# Fitting a nanobody to the surface of HspQ

The surface that this nanobody covers on the bacterial heat shock protein HspQ is built from strands, their neighboring loops and a helical stretch. It is rich in aromatic side chains, with aliphatic and polar groups among them. All structures and binding outcomes described here are computed by a model, and none has been measured.

Target sequence: MQQSRAKFGIGQLVRHKLFHYRGVVVDADPVFQGSPEWYEQMAQSQPPKDRPWYHVLVDNADYQTYVAERNLDLDTSGEPINHPAVELLFDDLHEGVYRRQGSIN

Starting nanobody sequence: EVQLVESGGGLVKPGGSLRLSCAASGFIVSNGYNFWFRQAPGKEREFVSAIAPGGRTDYADSVKGRFTISRDNAKNSLYLQMNSLRAEDTAVYYCVTLVYRRGPVWEYWGQGTLVTVSS

The predicted pose of the binder on its target:
């Protein structure tokens, strides 16, 4: 099992390569889990389905996106994500990574 | 149905200005994450500018200080003011939106409008 194969973890800041928006990863699928119809209509770059796909809270918005690993870069700005769900899911931002609420004993 | 229709492209000399418009229907422009992209012949589509639902803007480094994205919520329209145009700005310009609906976020592209910067 290659869990370290996933490039990004929950709480990491990311930036979309095409759309340039920033976000924070809230979940990851090891392979594409969307419908074939959604993929055919929305994944115009035809990214690999057999690599990780991420659920991302979008900075300066109130929704999330579903993004193939190939379309994301690590965001190194260290800037917080402005999204209403961040305070519900995460505690503080430390060295570019948010800590999930309740992850500390 | 979501539609995006660009207009305002044309031929302009270096140093000149153009204002591109994008008329949106089928969604409220202030609810979307709206973009301008461009594609020069033989090249990949390139990010130009974005305006987030909350109004924050972003620009490619190559256009900062020269281009301004804006929207007019009353007209449900997106704009790109392009000043100090250069030959490398020659491209087809696309209006793009990411729209949240019940379910996944949806990506919509306009048909494009041609901008040619030539002496």
């Amino acid at each position: 099992m290659q869990q370290s194969r996933a490039k990004f973890g929950i709480g990491q800041l990311v930036r979309h390569k095409l759309f340039h928006y920033r976000g924070v990863v809230v979940d990851a699928d090891p392979v594409f889990q969307g419908s074939p119809e959604w993929y055919e209509q929305m994944a115009q770059s035809q990214p690999p389905k057999d690599r990780p796909w991420y659920h991302v809270l979008v900075d300066n918005a109130d929704y999330q996106t579903y993004v193939a690993e190939r379309n994301l870069d690590l965001d190194t700005s260290g800037e917080p994500i402005n999204h209403p769900a961040v305070e519900l899911l995460f505690d503080d931002l430390h060295e570019g990574v948010y800590r999930r609420q309740g992850s500390i004993n | 149905e979501v539609q995006l229709v660009e207009s305002g492209g044309g031929l302009v000399k270096p140093g000149g200005s153009l204002r591109l418009s994008c008329a949106a229907s089928g969604f409220i422009v202030s609810n979307g994450y709206n973009f301008w992209f461009r594609q020069a012949p033989g090249k990949e589509r390139e990010f130009v500018s974005a305006i987030a639902p909350g109004g924050r803007t972003d620009y490619a480094d190559s256009v900062k200080g020269r281009f301004t994205i804006s929207r007019d919520n009353a007209k449900n329209s997106l704009y790109l003011q392009m000043n100090s145009l250069r030959a490398e700005d020659t491209a087809v310009y696309y209006c793009v939106t990411l729209v949240y609906r019940r379910g996944p976020v949806w990506e919509y592209w306009g048909q494009g409008t041609l901008v040619t910067v030539s002496s």

Numbering is sequential along each chain and follows no antibody scheme. HspQ residues are always marked as the target's, and all others belong to the nanobody.

In the starting design, F35, F37, F47, L98 and E107 gather around target F19. The CDR2 loop lies against target N60 and A61, while CDR3 reaches from target Y63 and T65 to the helix bearing target W38, Q41 and M42. Each variant is made from, and compared with, the best design so far, called the reference.

## 1. Y33L and V105I

Combining Y33L in CDR1 with V105I in CDR3 makes predicted binding much weaker. In the reference, Y33 rests on target Y21 and V58, and V105 on target Y63 and T65. The model cannot place the variant reliably. Loss of the aromatic ring or crowding by isoleucine could be responsible, but their effects cannot be separated. Neither mutation is kept.

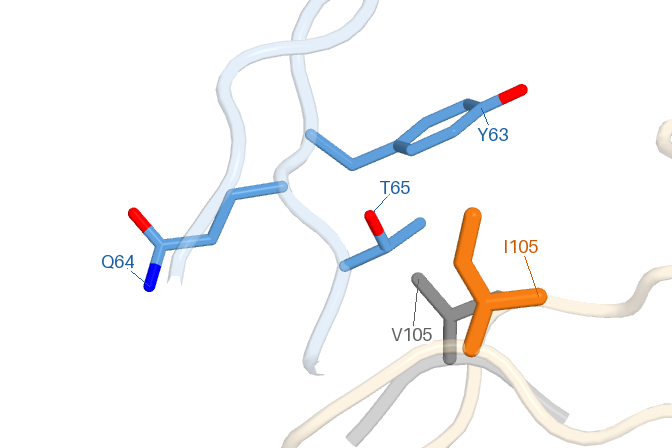
V105I is shown beside target Y63, Q64 and T65, with the old side chain in gray, the new one in orange and target residues in blue. Dashes in these pictures mark polar contacts in a single prediction; the description keeps to bonds found in a majority of the models.

## 2. E107N

With E107N in CDR3, predicted binding is essentially unchanged. Glutamate lies against target F19 and M42, whereas the shorter, neutral asparagine forms a hydrogen bond to the backbone of target M42. One interaction may compensate for the other, and the negative charge appears dispensable. The reference retains E107.

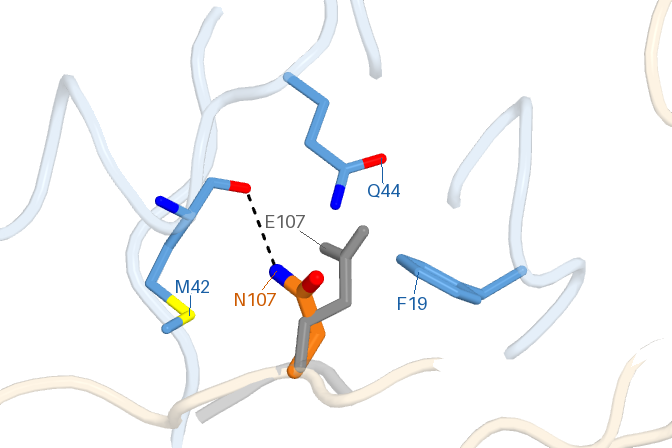
E107N is shown with target F19, M42 and Q44.

## 3. W106N

The CDR3 variant W106N is predicted to bind more weakly. Tryptophan covers Q41 and M42 on the target helix, and the variant has no dependable modelled position. A small polar amide probably cannot replace the broad indole surface against methionine, so W106 stays.

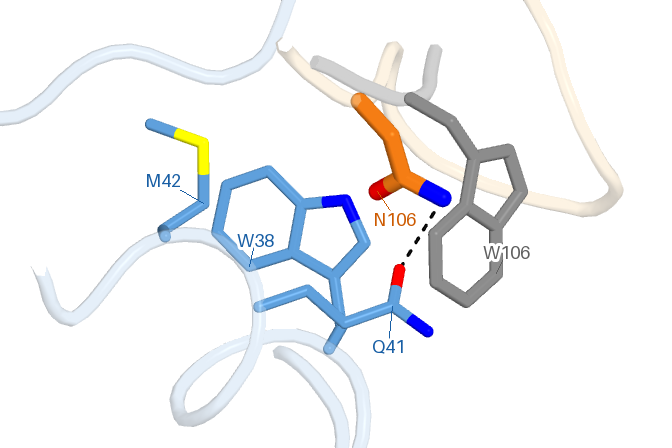
W106N is shown with target W38, Q41 and M42.

## 4. L98Y and Y100F

Predicted binding is greatly reduced when CDR3 carries both L98Y and Y100F. In the reference, L98 sits against target F19 and Y21, and Y100 against target Y63. One mutation adds a bulky ring and the other removes a hydroxyl, but the variant's placement is too uncertain to show which matters. Both are dropped.

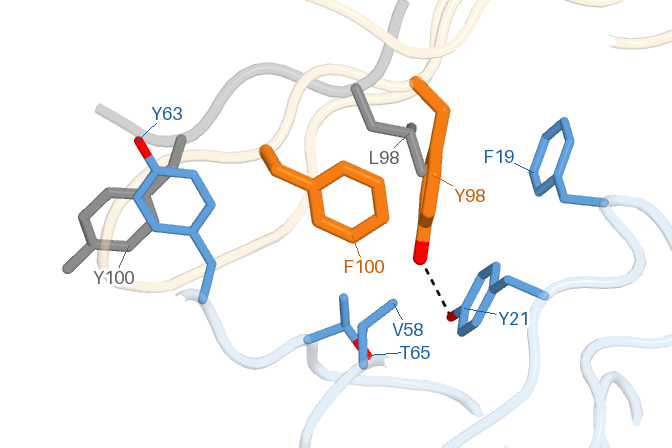
L98Y and Y100F are shown with target F19, Y21, V58, Y63 and T65.

## 5. N31R and G54S

The variant carrying N31R in CDR1 and G54S in CDR2 is predicted to bind much more tightly. Residue 31 only grazes target Y63, before and after. Position 54 changes more: glycine hardly reaches target N60, but serine packs against it, with a hydrogen bond between the backbones and further hydrogen bonding to that residue. A52 also settles against target N60.

A small hydroxyl side chain is a natural partner for an asparagine amide, so the contacts suggest a role for position 54, although the paired mutations do not isolate it. This variant becomes the reference.

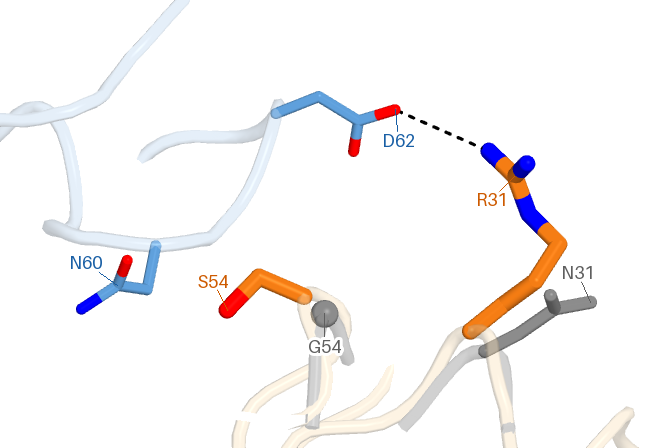
G54S and N31R are shown with target N60 and D62.

## 6. P104E and V105F

Together, P104E and V105F in CDR3 weaken predicted binding. Glutamate keeps proline's contact with target W38 and adds a hydrogen bond to it. Phenylalanine still lies on target Y63 and T65, but the backbone hydrogen bond from residue 105 to target W38 disappears. Removing a rigid proline or adding a large ring may shift the loop, at a cost the new bond does not repay. The reference stands.

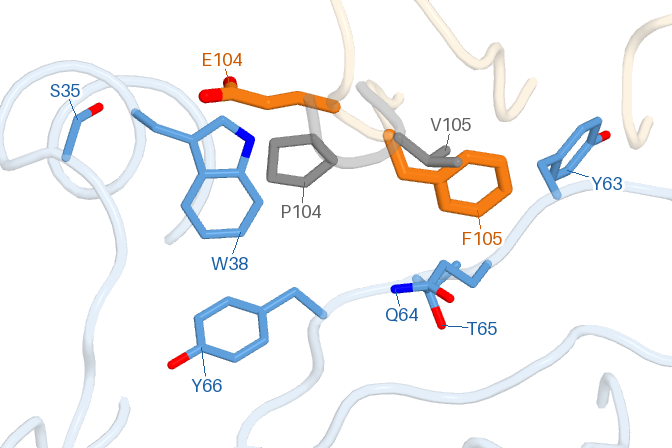
V105F and P104E are shown with target S35, W38, Y63, Q64, T65 and Y66.

## 7. Y33V and W106V

With Y33V in CDR1 and W106V in CDR3, the nanobody is far less likely to bind, by the model. In the reference, Y33 contacts target Y21 and V58 and makes a backbone hydrogen bond to target Y63, while W106 spans target W38, Q41 and M42. No reliable arrangement emerges for the variant. Valine is probably too short to stand in for these rings, though each mutation's share is unknown. Neither is carried forward.

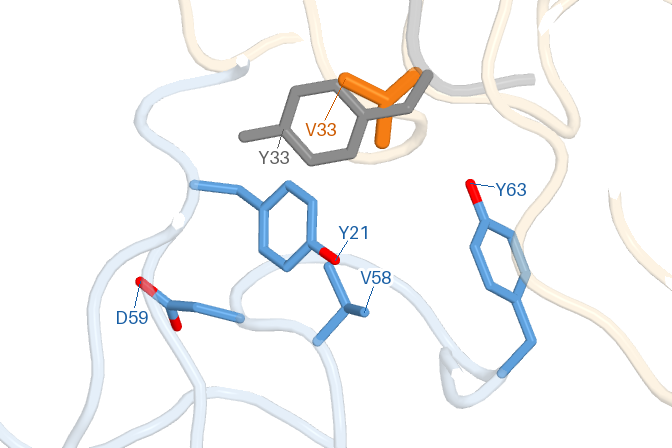
Y33V is shown with target Y21, V58, D59 and Y63, with the variant laid onto the earlier design's pose.

## 8. S54T

S54T in CDR2 improves predicted binding. Threonine preserves serine's packing and hydrogen bonds with target N60, and in CDR3, P104 gains contact with target Y66. The added methyl group may restrict the loop's motion while leaving the hydroxyl available, but the local contacts do not explain the gain. T54 enters the reference.

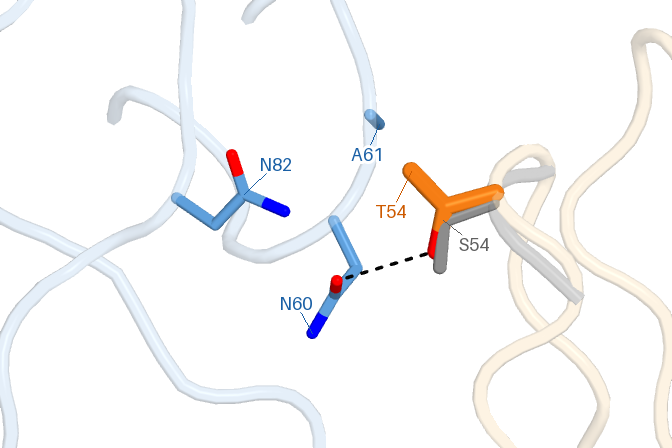
S54T is shown with target N60, A61 and N82.

## 9. L98Y

On its own, L98Y in CDR3 is predicted to bind much more weakly. Leucine fits against the rings of target F19 and Y21, and with tyrosine the model finds no trustworthy placement. The longer, more rigid side chain probably does not fit this space, which could also account for the result of variant 4. L98 is retained.

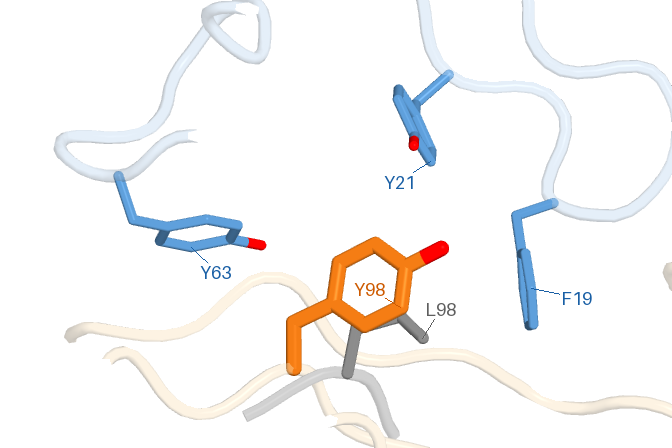
L98Y is shown with target F19, Y21 and Y63.

## 10. L98V

Predicted binding is far weaker with L98V. Valine still touches target F19 and makes a backbone hydrogen bond to target Y63, but it no longer reaches target Y21. Elsewhere, P53 loses target Y63 and P104 loses target Y66, while R45 gains a hydrogen bond to target Q44. Since both a larger and a smaller residue fare badly, the site seems to require leucine's particular length and shape. The reference is unchanged.

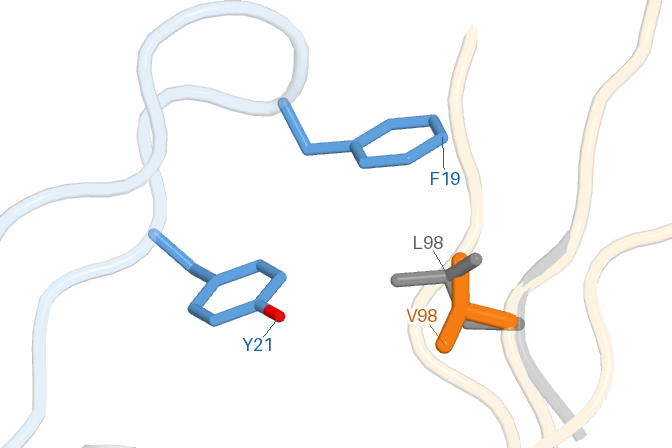
L98V is shown with target F19 and Y21.

## 11. Y100R

The CDR3 mutation Y100R gives stronger predicted binding. Arginine lies against target Y63 as tyrosine did, while the contacts of P53 with target Y63 and of P104 with target Y66 are lost. A positively charged guanidinium group can interact favorably with an aromatic ring, which offers a possible reason, though the contacts do not establish it. This variant is the new reference.

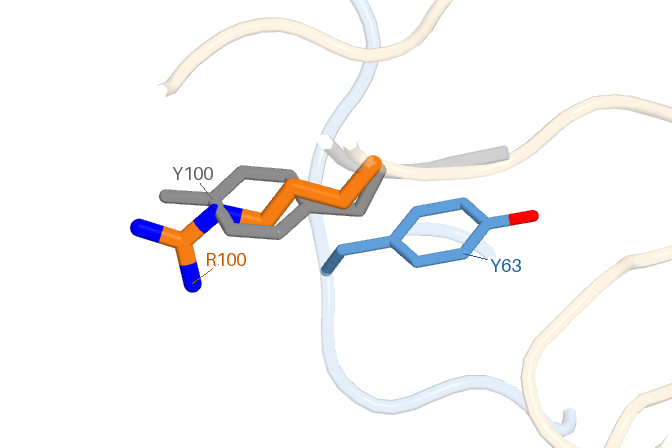
Y100R is shown with target Y63.

## 12. T54Y

T54Y in CDR2 leaves predicted binding about the same. Tyrosine keeps the packing and the backbone-to-backbone hydrogen bond with target N60. It gives up threonine's additional hydrogen bond but extends to target A61 and N82. Broader packing may offset the lost polar interaction, and T54 stays.

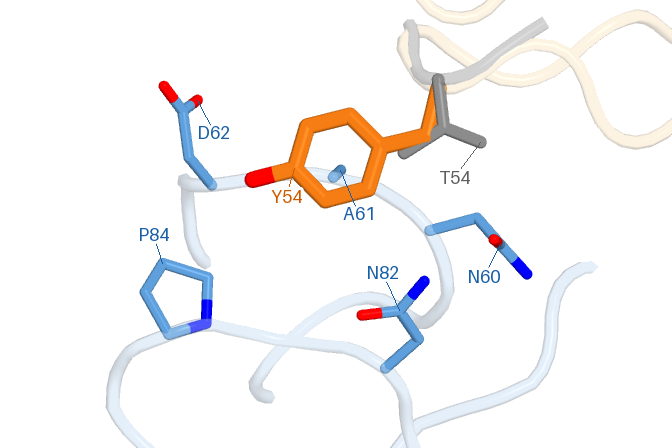
T54Y is shown with target N60, A61, D62, N82 and P84.

## 13. F35W

Predicted binding is reduced by F35W in CDR1. Tryptophan maintains contact with target F19 and adds a hydrogen bond to its backbone. However, L98 loses its packing against target F19 and Y21, along with its backbone hydrogen bond to target Y63. The larger ring appears to displace a valuable neighbor, showing how a local gain can be a net loss. F35 is kept.

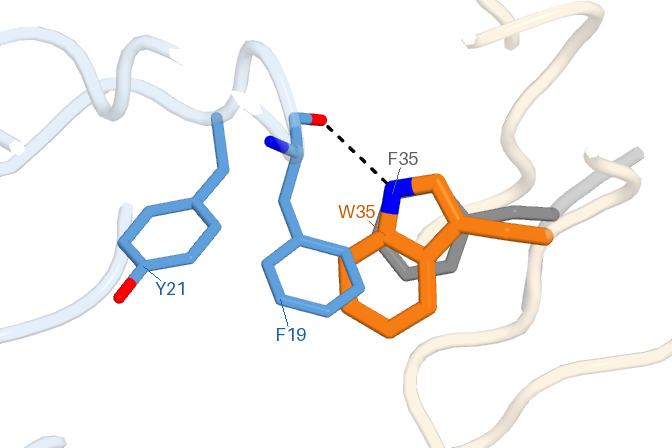
F35W is shown with target F19 and Y21.

## 14. Y108M

The nanobody with Y108M in CDR3 is predicted to bind more weakly. Tyrosine only brushes target Q41, and methionine only brushes target M42, but the adjacent E107 loses its packing against target M42. Y108 may therefore matter mainly by supporting the shape of the loop. The mutation is not kept.

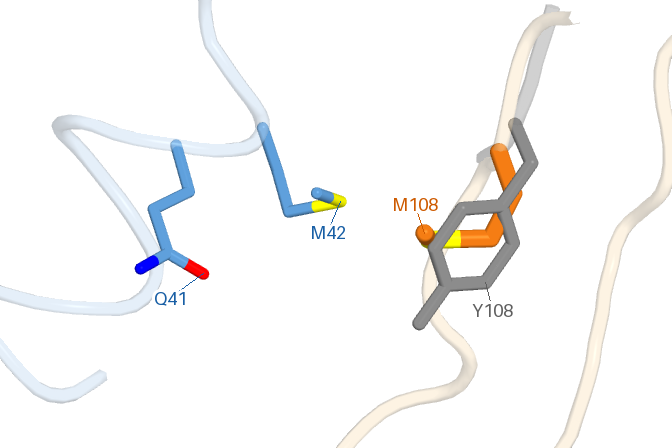
Y108M is shown with target Q41 and M42.

## 15. D58H

D58H in CDR2 makes no appreciable difference to predicted binding. Although D58 forms a salt bridge with target R15 in the starting design, in the current reference it merely skims target H20. Histidine finds no consistent partner, and Y33 loses its backbone hydrogen bond to target Y63 without evident cost. Position 58 seems peripheral here and remains aspartate.

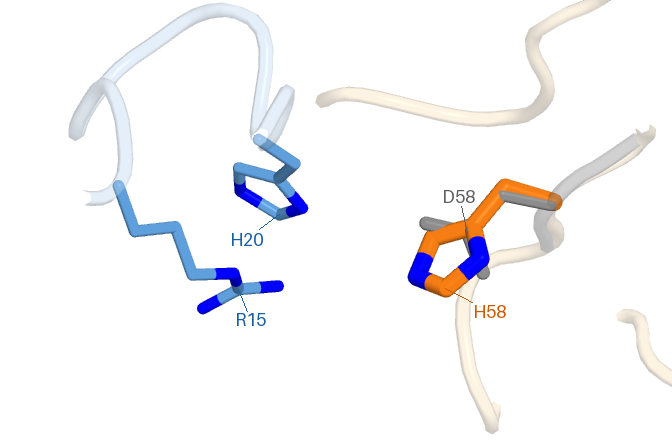
D58H is shown with target R15 and H20.

## 16. R56T

Predicted binding holds roughly steady with R56T in CDR2. Arginine rests against target N60, which the shorter threonine scarcely reaches. That contact seems to add little, perhaps because A52 and T54 already engage the same residue. The reference keeps R56.

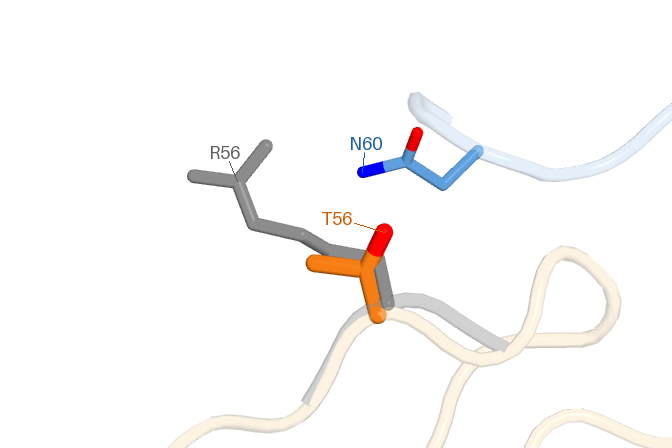
R56T is shown with target N60.

## 17. Y108L

By the model, the CDR3 variant Y108L is much less likely to bind. Tyrosine's marginal contact with target Q41 gives way to no persistent contact, and E107 again loses target M42. This supports the idea that the tyrosine helps position CDR3, although the contacts do not explain why leucine costs more than methionine. Y108 stays.

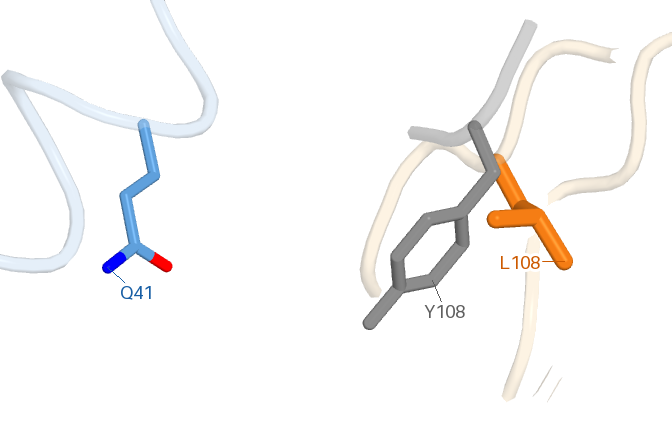
Y108L is shown with target Q41.

## 18. R56K

With R56K in CDR2, predicted binding is effectively unchanged. Lysine, also long and positively charged, lies against target N60 as arginine does. Because threonine is tolerated too, neither length nor charge appears essential. The reference is retained.

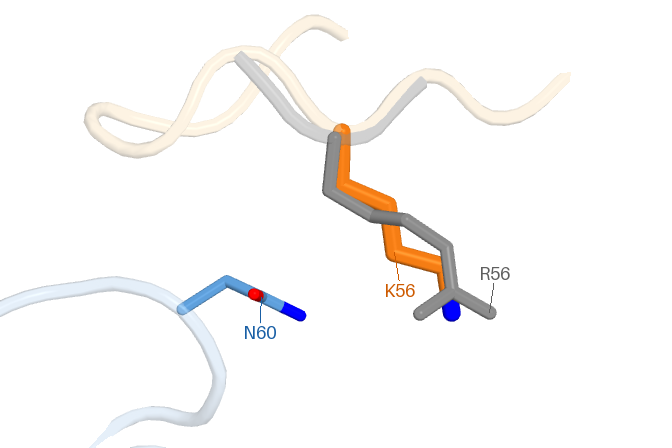
R56K is shown with target N60.

## What HspQ asks of a binder

The best design is variant 11, which differs from the start by N31R, G54T and Y100R. It is predicted to bind much more tightly than the starting nanobody, and its interface is modelled with confidence.

Final nanobody sequence: EVQLVESGGGLVKPGGSLRLSCAASGFIVSRGYNFWFRQAPGKEREFVSAIAPTGRTDYADSVKGRFTISRDNAKNSLYLQMNSLRAEDTAVYYCVTLVRRRGPVWEYWGQGTLVTVSS

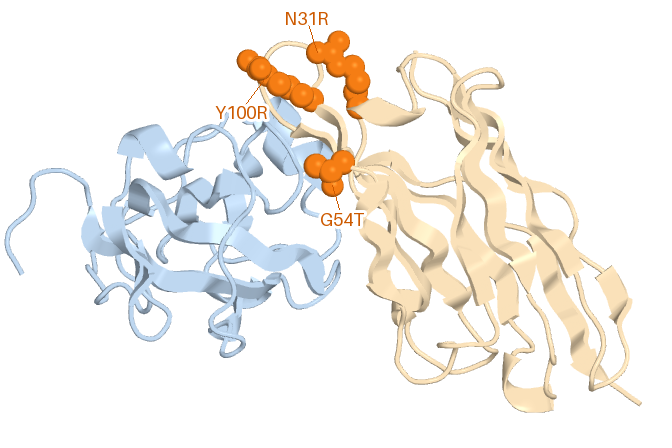
The whole final complex is shown with the target in pale blue, the nanobody in pale orange and the side chains that differ from the start as orange spheres.

The predictions favor a closely fitted hydrophobic center. F35, F37, F47 and L98 surround target F19, while Y33 and L98 meet target Y21. Leucine is preferred at 98 and phenylalanine at 35. Tyrosine at 33 also looks worth preserving, though it is only ever changed alongside another residue.

Around this center, the predictions favor threonine at 54 against target N60, with tyrosine about as good, arginine at 100 against target Y63, and tryptophan at 106 on the target helix. They also support keeping P104 and V105 as a pair, and tyrosine at 108 despite its slight direct contact. Positions 56, 58 and 107 tolerate the substitutions tried, and the separate contribution of R31 is unknown.

The changes to avoid, by the model, are enlarging or shortening residue 98, enlarging residue 35, and replacing the rings at 106 or 108 with smaller, nonaromatic side chains. An added hydrogen bond is no assurance of stronger predicted binding when neighboring contacts are lost with it.